# Side-chain changes in a nanobody designed against a PncC family amidohydrolase

The target is a PncC family amidohydrolase from Gammaproteobacteria.

Target sequence: MDERELNRVVEFMTEQQLVMATAESCTAGLIVSELVSIPGTGQLLDSGLVVYSPEAKQRYLDIDDSLFEQYSLTSEVIARAMAQGALNNTHATVTLANTGVAGPAAGDDGTPVGTVCFAWGFRFDSGDIVLSETRRFDGDRNEVRMAAAHYALNRISDYHRQASQSSQAS

Starting nanobody, numbered sequentially along the chain: QVQLQESGGGLVQAGGSLRLSCAASGSTSGINVMGWYRQAPGKQRELVAVILGRMTYLADSVKGRFTISRDNAKNTVYLQMDSLRPEDTAVYYCNALPKGNKDGPYWGQGTQVTVSS

In silico complex, binder last:
Amino acid sequence: MDERELNRVVEFMTEQQLVMATAESCTAGLIVSELVSIPGTGQLLDSGLVVYSPEAKQRYLDIDDSLFEQYSLTSEVIARAMAQGALNNTHATVTLANTGVAGPAAGDDGTPVGTVCFAWGFRFDSGDIVLSETRRFDGDRNEVRMAAAHYALNRISDYHRQASQSSQAS
Amino acid sequence: QVQLQESGGGLVQAGGSLRLSCAASGSTSGINVMGWYRQAPGKQRELVAVILGRMTYLADSVKGRFTISRDNAKNTVYLQMDSLRPEDTAVYYCNALPKGNKDGPYWGQGTQVTVSS
């Protein structure tokens, strides 16, 4: 990730007093790793949860098994459940979640390689707001994983602004 | 073991609003995930909304216009439908998923929503 882009994310989080937790599947800790590469960011981080298996998602994010039976693991429903679970089970005010198919094989349900579903959870005094998005990235497995981590961080500011407006309008 | 009954459907002008309700009865203590699906004539049933605790999901076609909510005391899920369009015309089905992958999913009988131009 470009250091200038990352510094802008850190500045925004500091200004808004955001504290991050992650619920990472395919990025497997890369989001936290990128953030803490900037000195002094420890105050912006509550926790990083790498929840690779469905059992881990259930255990650490309190996501019911029946959700996995009805919805693809690579879906915005699951990503949103992961982001909300992280809000519920940490002290974070912003949560970044993802689930995706980094490759080289496509998903069992036919989901194309490079597809990543994201969710951003935000805690406001008026309640929690979760936004989600699906993207497809080019490249090999590690290029997809890194691109996904950078994308998740880069979207914090725009989605926080969008969620803040929705929180005030409710 | 679980019965779902939808209500609140009907005929409404484009731009109008409806609120669908789905009441669960029977052995409801194991119900955790609830949702709404819809099926227009000649089309496949599609997901509209899901609720699990605080988590909600709305399909792209209805984001900003529809809201899902739940009253756990009444075992009832709601779909608030605003700014309705003729393409929202469908039979709307309530769905409930039992905790722990036992029995189900459960489906309601459906309620018709018709949006006239």

All structures described here are computed, and every verdict on binding is a prediction drawn from a modelled interface, not a measurement.

1. With asparagine in place of Arg54 and phenylalanine in place of Tyr57, both in the nanobody's CDR2, predicted affinity decreases relative to the starting sequence, which serves as the working design. In that design Arg54 lies against the target's Gln84 and forms a salt bridge with its Asp128, though it also sits near the like charge of its Arg123. Tyr57 rests on Glu76, Val77 and Arg80 of a target helix. Asparagine is short and neutral, and phenylalanine keeps the ring without its hydroxyl. The mutant cannot be placed reliably on the target, so neither loss can be singled out.

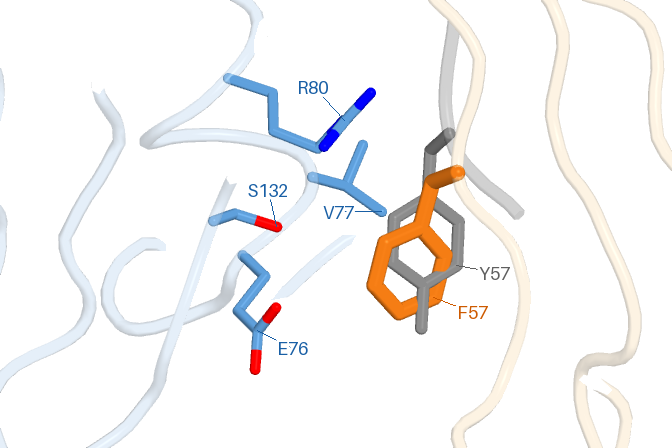
Phenylalanine in place of Tyr57 beside the target's Glu76, Val77, Arg80 and Ser132, with the old side chain in gray, the new one in orange and target residues in blue. Only one of the repeated predictions is pictured each time, with dashes for its possible hydrogen bonds; the description keeps to bonds found in a majority of the models.

2. The mutant with phenylalanine in place of Arg54 and leucine in place of Tyr57 is predicted to bind less tightly than the working design. Both new side chains are hydrophobic, whereas the target surface they would face, around Gln84 and Asp128 for one and Glu76 and Arg80 for the other, is largely polar. Leucine also lacks tyrosine's flat face. Either mismatch might contribute, but no dependable model of the complex emerges to distinguish them.

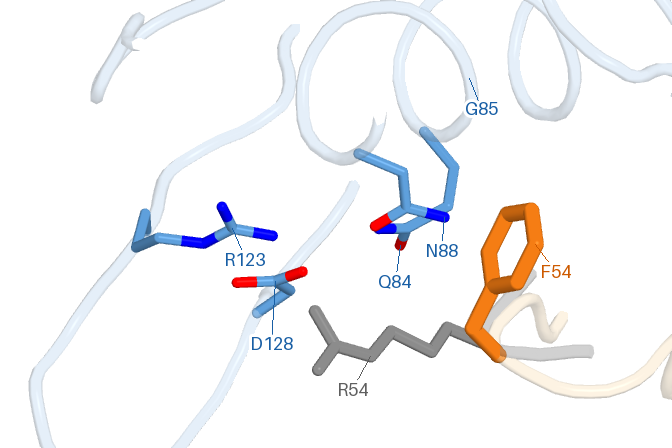
Phenylalanine in place of Arg54, with the target's Gln84, Gly85, Asn88, Arg123 and Asp128.

3. If serine were put in place of the nanobody's Tyr57, with no other change, binding would be expected to suffer. The mutant's position on the target becomes uncertain, and here a single residue is responsible. Serine offers a hydroxyl but is too short to cover the target's Val77 and the aliphatic stretches of its Glu76 and Arg80. The inference is that a small polar group cannot substitute for the packing of the ring.

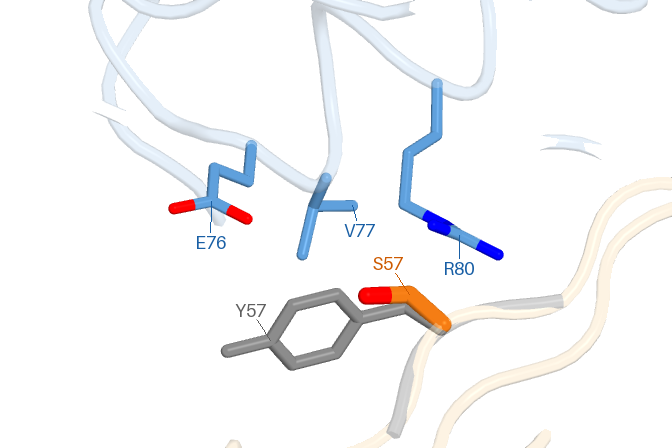
Serine in place of Tyr57, laid onto the working design's pose beside the target's Glu76, Val77 and Arg80.

4. For glutamate in place of Arg54, together with tyrosine in place of Lys99 in CDR3, predicted affinity falls. The first change reverses the charge facing the target's Asp128 and Arg123. The second replaces a flexible, positive side chain, which lies against the target's acidic Asp64, with a bulky neutral ring. The modelling gives no trustworthy arrangement for this mutant, and the pairing leaves open whether glutamate is harmful in itself.

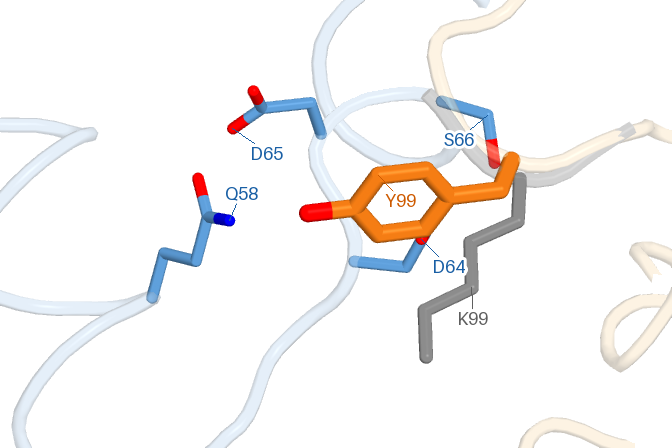
Tyrosine in place of Lys99, laid onto the working design's pose with the target's Gln58, Asp64, Asp65 and Ser66.

5. With tryptophan in place of Val33 in CDR1 and serine in place of Gly100 in CDR3, the mutant looks, by prediction, like a worse binder than the working design. Val33 makes a compact hydrophobic contact with the target's Leu67, while Gly100 only grazes its Asp64. The much larger indole may not fit where valine does, and serine may restrict a backbone that glycine leaves flexible. Both explanations remain conjectures, since the bound geometry is unresolved.

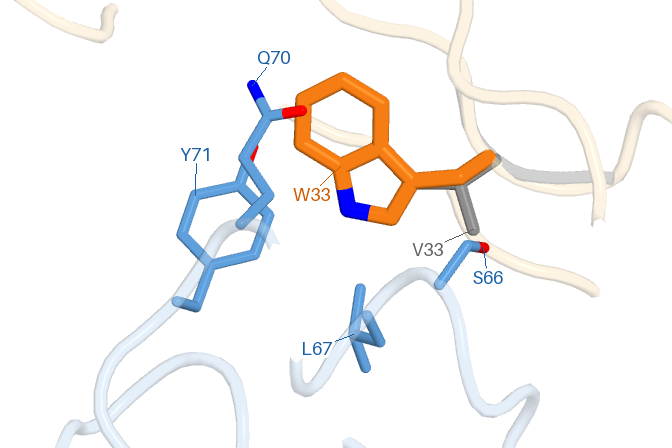
Tryptophan in place of Val33, laid onto the working design's pose near the target's Ser66, Leu67, Gln70 and Tyr71.

6. Following the introduction of valine in place of Leu97 in CDR3, predicted affinity is roughly maintained. Valine sits against the target's Ser66 and Gln70 just as leucine does. The position therefore seems to accept a somewhat shorter aliphatic side chain. With no clear gain, the change is not carried forward, and the starting sequence remains the working design.

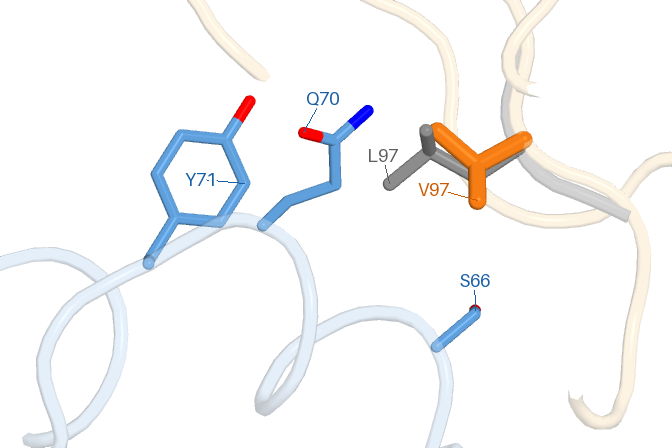
Valine in place of Leu97, with the target's Ser66, Gln70 and Tyr71.

7. The mutant carrying proline in place of Arg54 and arginine in place of Lys99 is computed to form a looser complex than the working design. Arginine preserves the positive charge beside the target's Asp64 and is chemically the milder change. Proline gives up the reach to the target's Gln84 and Asp128 and constrains the CDR2 backbone. A distorted loop is a plausible cause, but the mutant has no well-defined placement from which to judge.

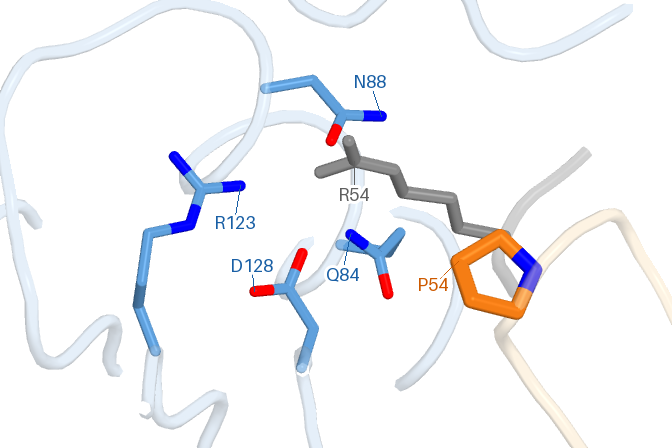
Proline in place of Arg54, with the target's Gln84, Asn88, Arg123 and Asp128.

8. If threonine were put in place of Pro98 and alanine in place of Pro105, both in CDR3, the prediction is that binding would improve. The contacts do not explain this. The backbone of Pro98 forms a hydrogen bond with the target's Ser66, a residue that threonine merely brushes, and position 105 stays in marginal contact with the target's Gln70. Removing the proline rings may let the loop settle more favorably, although neither change is tested alone. Both are carried forward in the new working design.

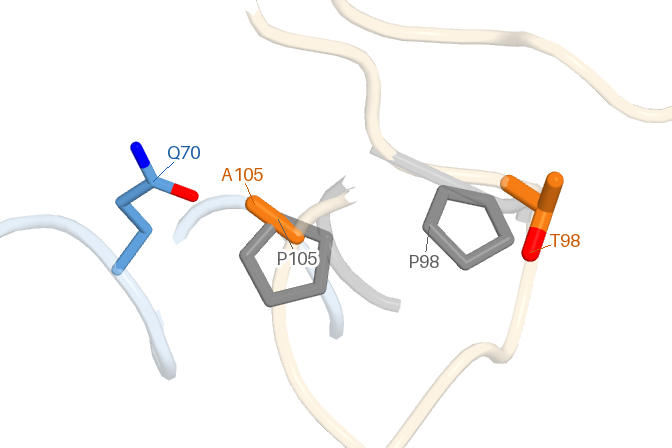
Threonine in place of Pro98 and alanine in place of Pro105, with the target's Gln70.

9. For tryptophan in place of Tyr57 and serine in place of Asn101 in CDR3, predicted affinity drops below that of the working design. Tryptophan still covers the target's Glu76, Val77 and Arg80. Serine keeps asparagine's faint contact with the target's Ser66 but not that with its Glu69. Further losses appear elsewhere: the nanobody's framework Tyr37 loses its hydrogen bond to the target's Tyr71, and its Arg54 and Met55 no longer pack against the target's Gln84 and Ala81, respectively. The larger ring may shift the whole nanobody slightly, though a role for serine cannot be excluded.

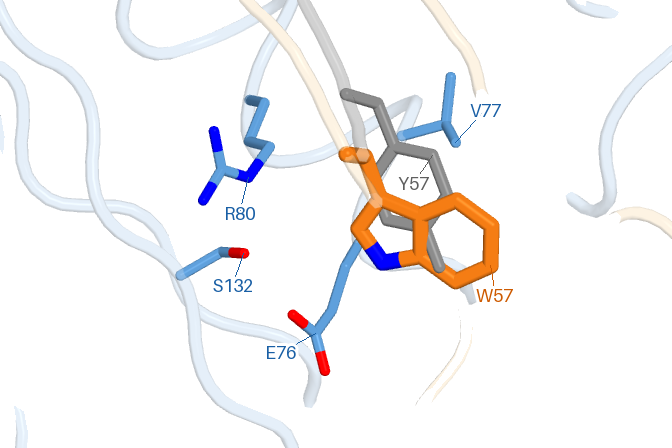
Tryptophan in place of Tyr57, with the target's Glu76, Val77, Arg80 and Ser132.

10. With aspartate in place of the nanobody's Val33, the mutant looks in the model like a far worse binder than the working design. No credible complex is obtained. Aspartate is close to valine in size, but it would press a carboxylate against the target's Leu67, which offers nothing to compensate for the water that the charge must shed. The target's nearby Asp64 may add repulsion. This single change suggests that position 33 needs to stay nonpolar.

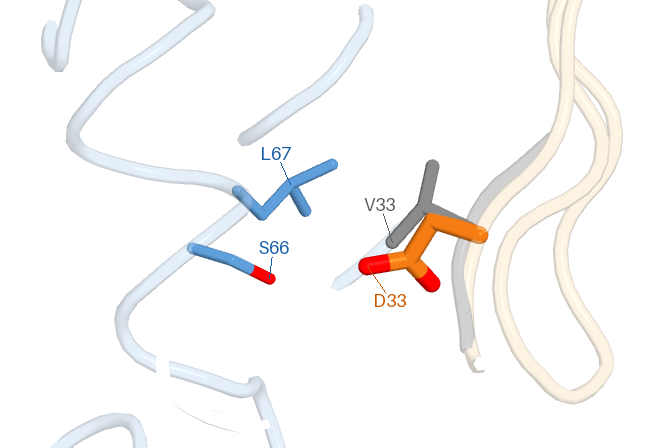
Aspartate in place of Val33, laid onto the working design's pose next to the target's Ser66 and Leu67.

11. With valine in place of Leu52 in CDR2 and glutamine in place of Leu97, predicted affinity decreases sharply. In the working design these leucines meet the same target helix, Leu52 at Leu67 and Leu97 at Ser66 and Gln70. Valine introduces branching next to the backbone at position 52. Glutamine brings a polar amide to position 97, where both aliphatic residues examined are accommodated. The mutant's orientation on the target is unclear, and the penalty could come from either change or both.

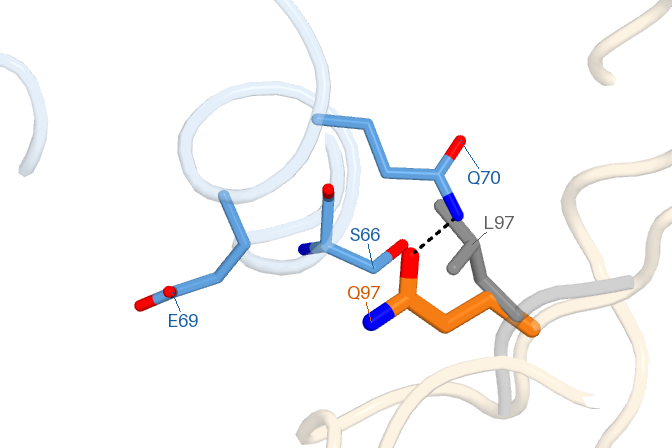
Glutamine in place of Leu97, with the target's Ser66, Glu69 and Gln70.

12. The mutant with glutamate in place of Met55 and asparagine in place of Tyr57 is predicted to bind far less tightly than the working design. The nanobody's Met55 lies along the target's Arg80, Ala81 and Gln84, so it and Tyr57 together cover successive turns of one helix. Glutamate could in principle pair with that arginine, yet the complex cannot be modelled with confidence. Probably too little hydrophobic surface remains in CDR2. That reading agrees with the result for serine at position 57, but does not establish the share due to methionine.

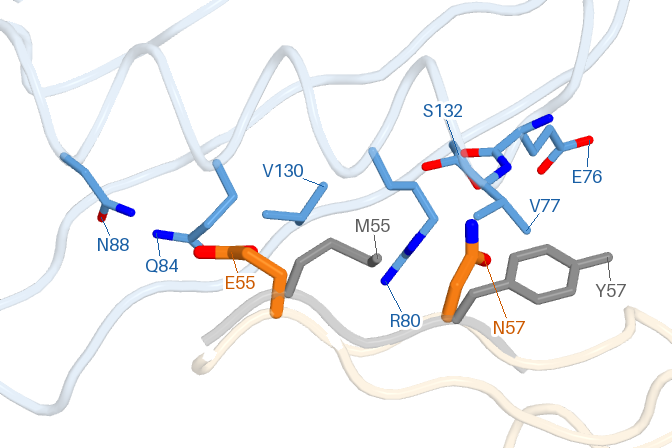
Glutamate in place of Met55 and asparagine in place of Tyr57, laid onto the working design's pose with the target's Glu76, Val77, Arg80, Gln84, Asn88, Val130 and Ser132.

13. If asparagine were put in place of Arg54 and arginine in place of Lys102 in CDR3, binding would be expected to weaken severely. Asparagine cannot reproduce the salt bridge to the target's Asp128. Lys102 makes only glancing contact with the target's Glu69, and arginine retains its charge. The mutant finds no convincing placement, and the earlier contacts do not account well for so large a decline. Asparagine at position 54 has now appeared in two unfavorable mutants, each time with a second change.

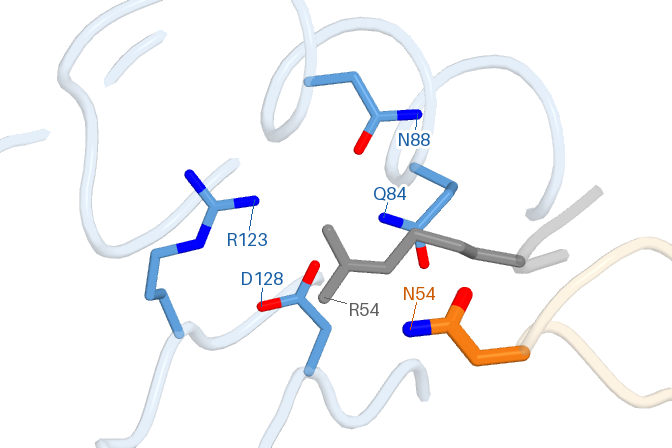
Asparagine in place of Arg54, with the target's Gln84, Asn88, Arg123 and Asp128.

14. For glutamate in place of Arg54 and valine in place of Thr98, predicted affinity rises above that of the working design. Glutamate holds no persistent contact with the target, and valine only skims its Asp64 and Ser66. New packing appears elsewhere, between the nanobody's Met55 and the target's Val130, its Leu97 and the target's Leu67, and its Lys102 and the target's Asp65, while Met55 leaves the target's Ala81. The salt bridge to Asp128 is evidently dispensable in this setting. Relief of repulsion from the target's Arg123 may help, but it cannot be sufficient, since every earlier mutant lacking Arg54 is predicted to be weaker, including one with glutamate. The benefit belongs to the pair in this background, and both changes enter the working design.

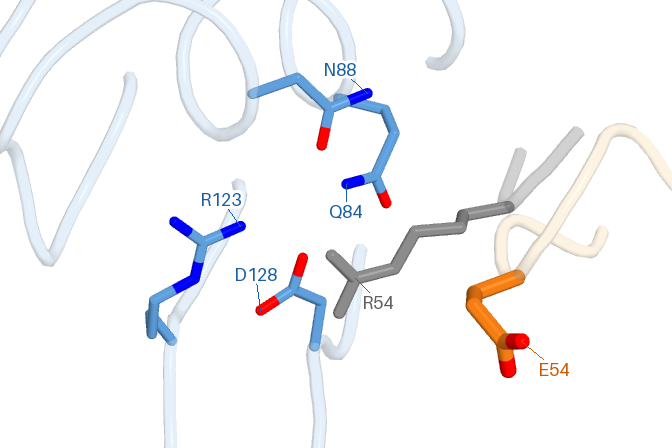
Glutamate in place of Arg54, with the target's Gln84, Asn88, Arg123 and Asp128.

15. With serine in place of the nanobody's Leu52, the mutant looks, by prediction, like a better binder than the working design. By this stage leucine makes only slight contact with the target's Leu67 and Ala81, whereas the smaller serine packs against Leu67. The nanobody's Asn32 gains a hydrogen bond to the target's Asp64, its Val33 packs on that same residue, and its Glu54 gains a hydrogen bond to the target's Gln84. In exchange, the nanobody's Met55, Leu97 and Lys99 lose their packing on the target's Val130, Leu67 and Asp64, respectively. A small, unbranched residue may let CDR1 and CDR2 seat more closely. The change is kept.

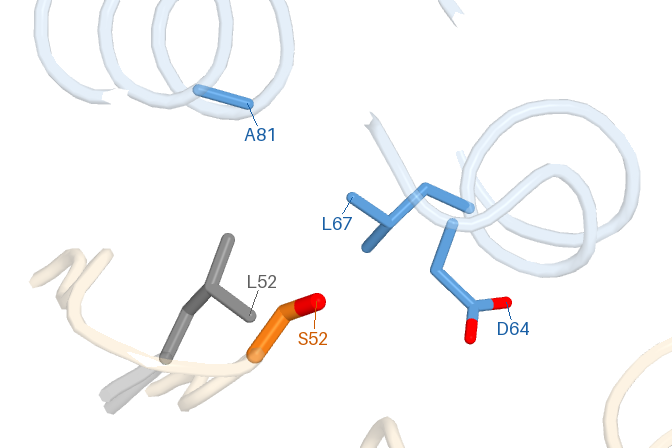
Serine in place of Leu52, with the target's Asp64, Leu67 and Ala81.

This last mutant is the best design overall, and differs from the start in carrying Ser52, Glu54, Val98 and Ala105. It is predicted to bind far better than the starting nanobody, although its modelled interface is only moderately certain.

Final sequence: QVQLQESGGGLVQAGGSLRLSCAASGSTSGINVMGWYRQAPGKQRELVAVISGEMTYLADSVKGRFTISRDNAKNTVYLQMDSLRPEDTAVYYCNALVKGNKDGAYWGQGTQVTVSS

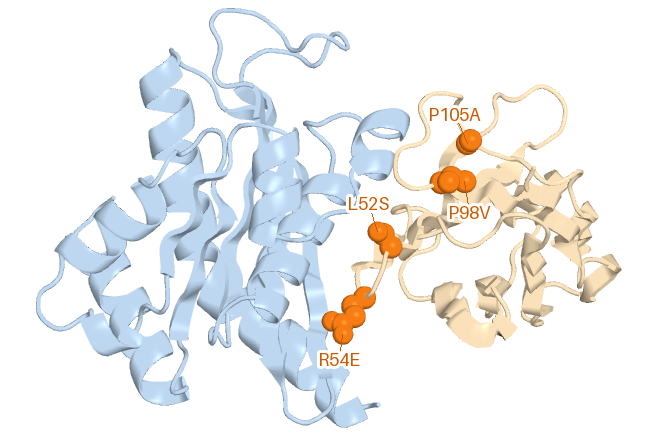
The whole final complex, with the target in pale blue, the nanobody in pale orange and the side chains that differ from the start as orange spheres.

The predictions favor a binder that covers two neighboring helical stretches of the target. On the stretch from Glu76 to Asn88, they favor the nanobody's Tyr57 over the target's Glu76, Val77 and Arg80, with Met55 alongside and the backbone of Thr56 hydrogen-bonded to the target's Arg80. No mutant that replaces Tyr57 matches its working design. At the nanobody's position 54, glutamate ends up hydrogen-bonded to the target's Gln84 and Asn88 despite lying near its Asp128, though the value of this residue depends on the surrounding sequence.

Around the target's Ser66, Leu67 and Gln70, the predictions favor a compact nonpolar residue at the nanobody's position 33, a small serine at 52 and leucine or valine at 97, together with a CDR3 relieved of its prolines at 98 and 105. The nanobody's Asn32 bonds to the target's Asp64. Its framework residues Tyr37, Leu47 and Val50, never varied here, meet the target's Tyr71, with Tyr37 hydrogen-bonded to both that residue and Gln70. The clearest changes to avoid in the binder are a negative charge at 33 and a small polar replacement for the ring at 57. Bulk at 33 and polar residues at 55 or 97 also appear unfavorable, on the weaker evidence of paired changes.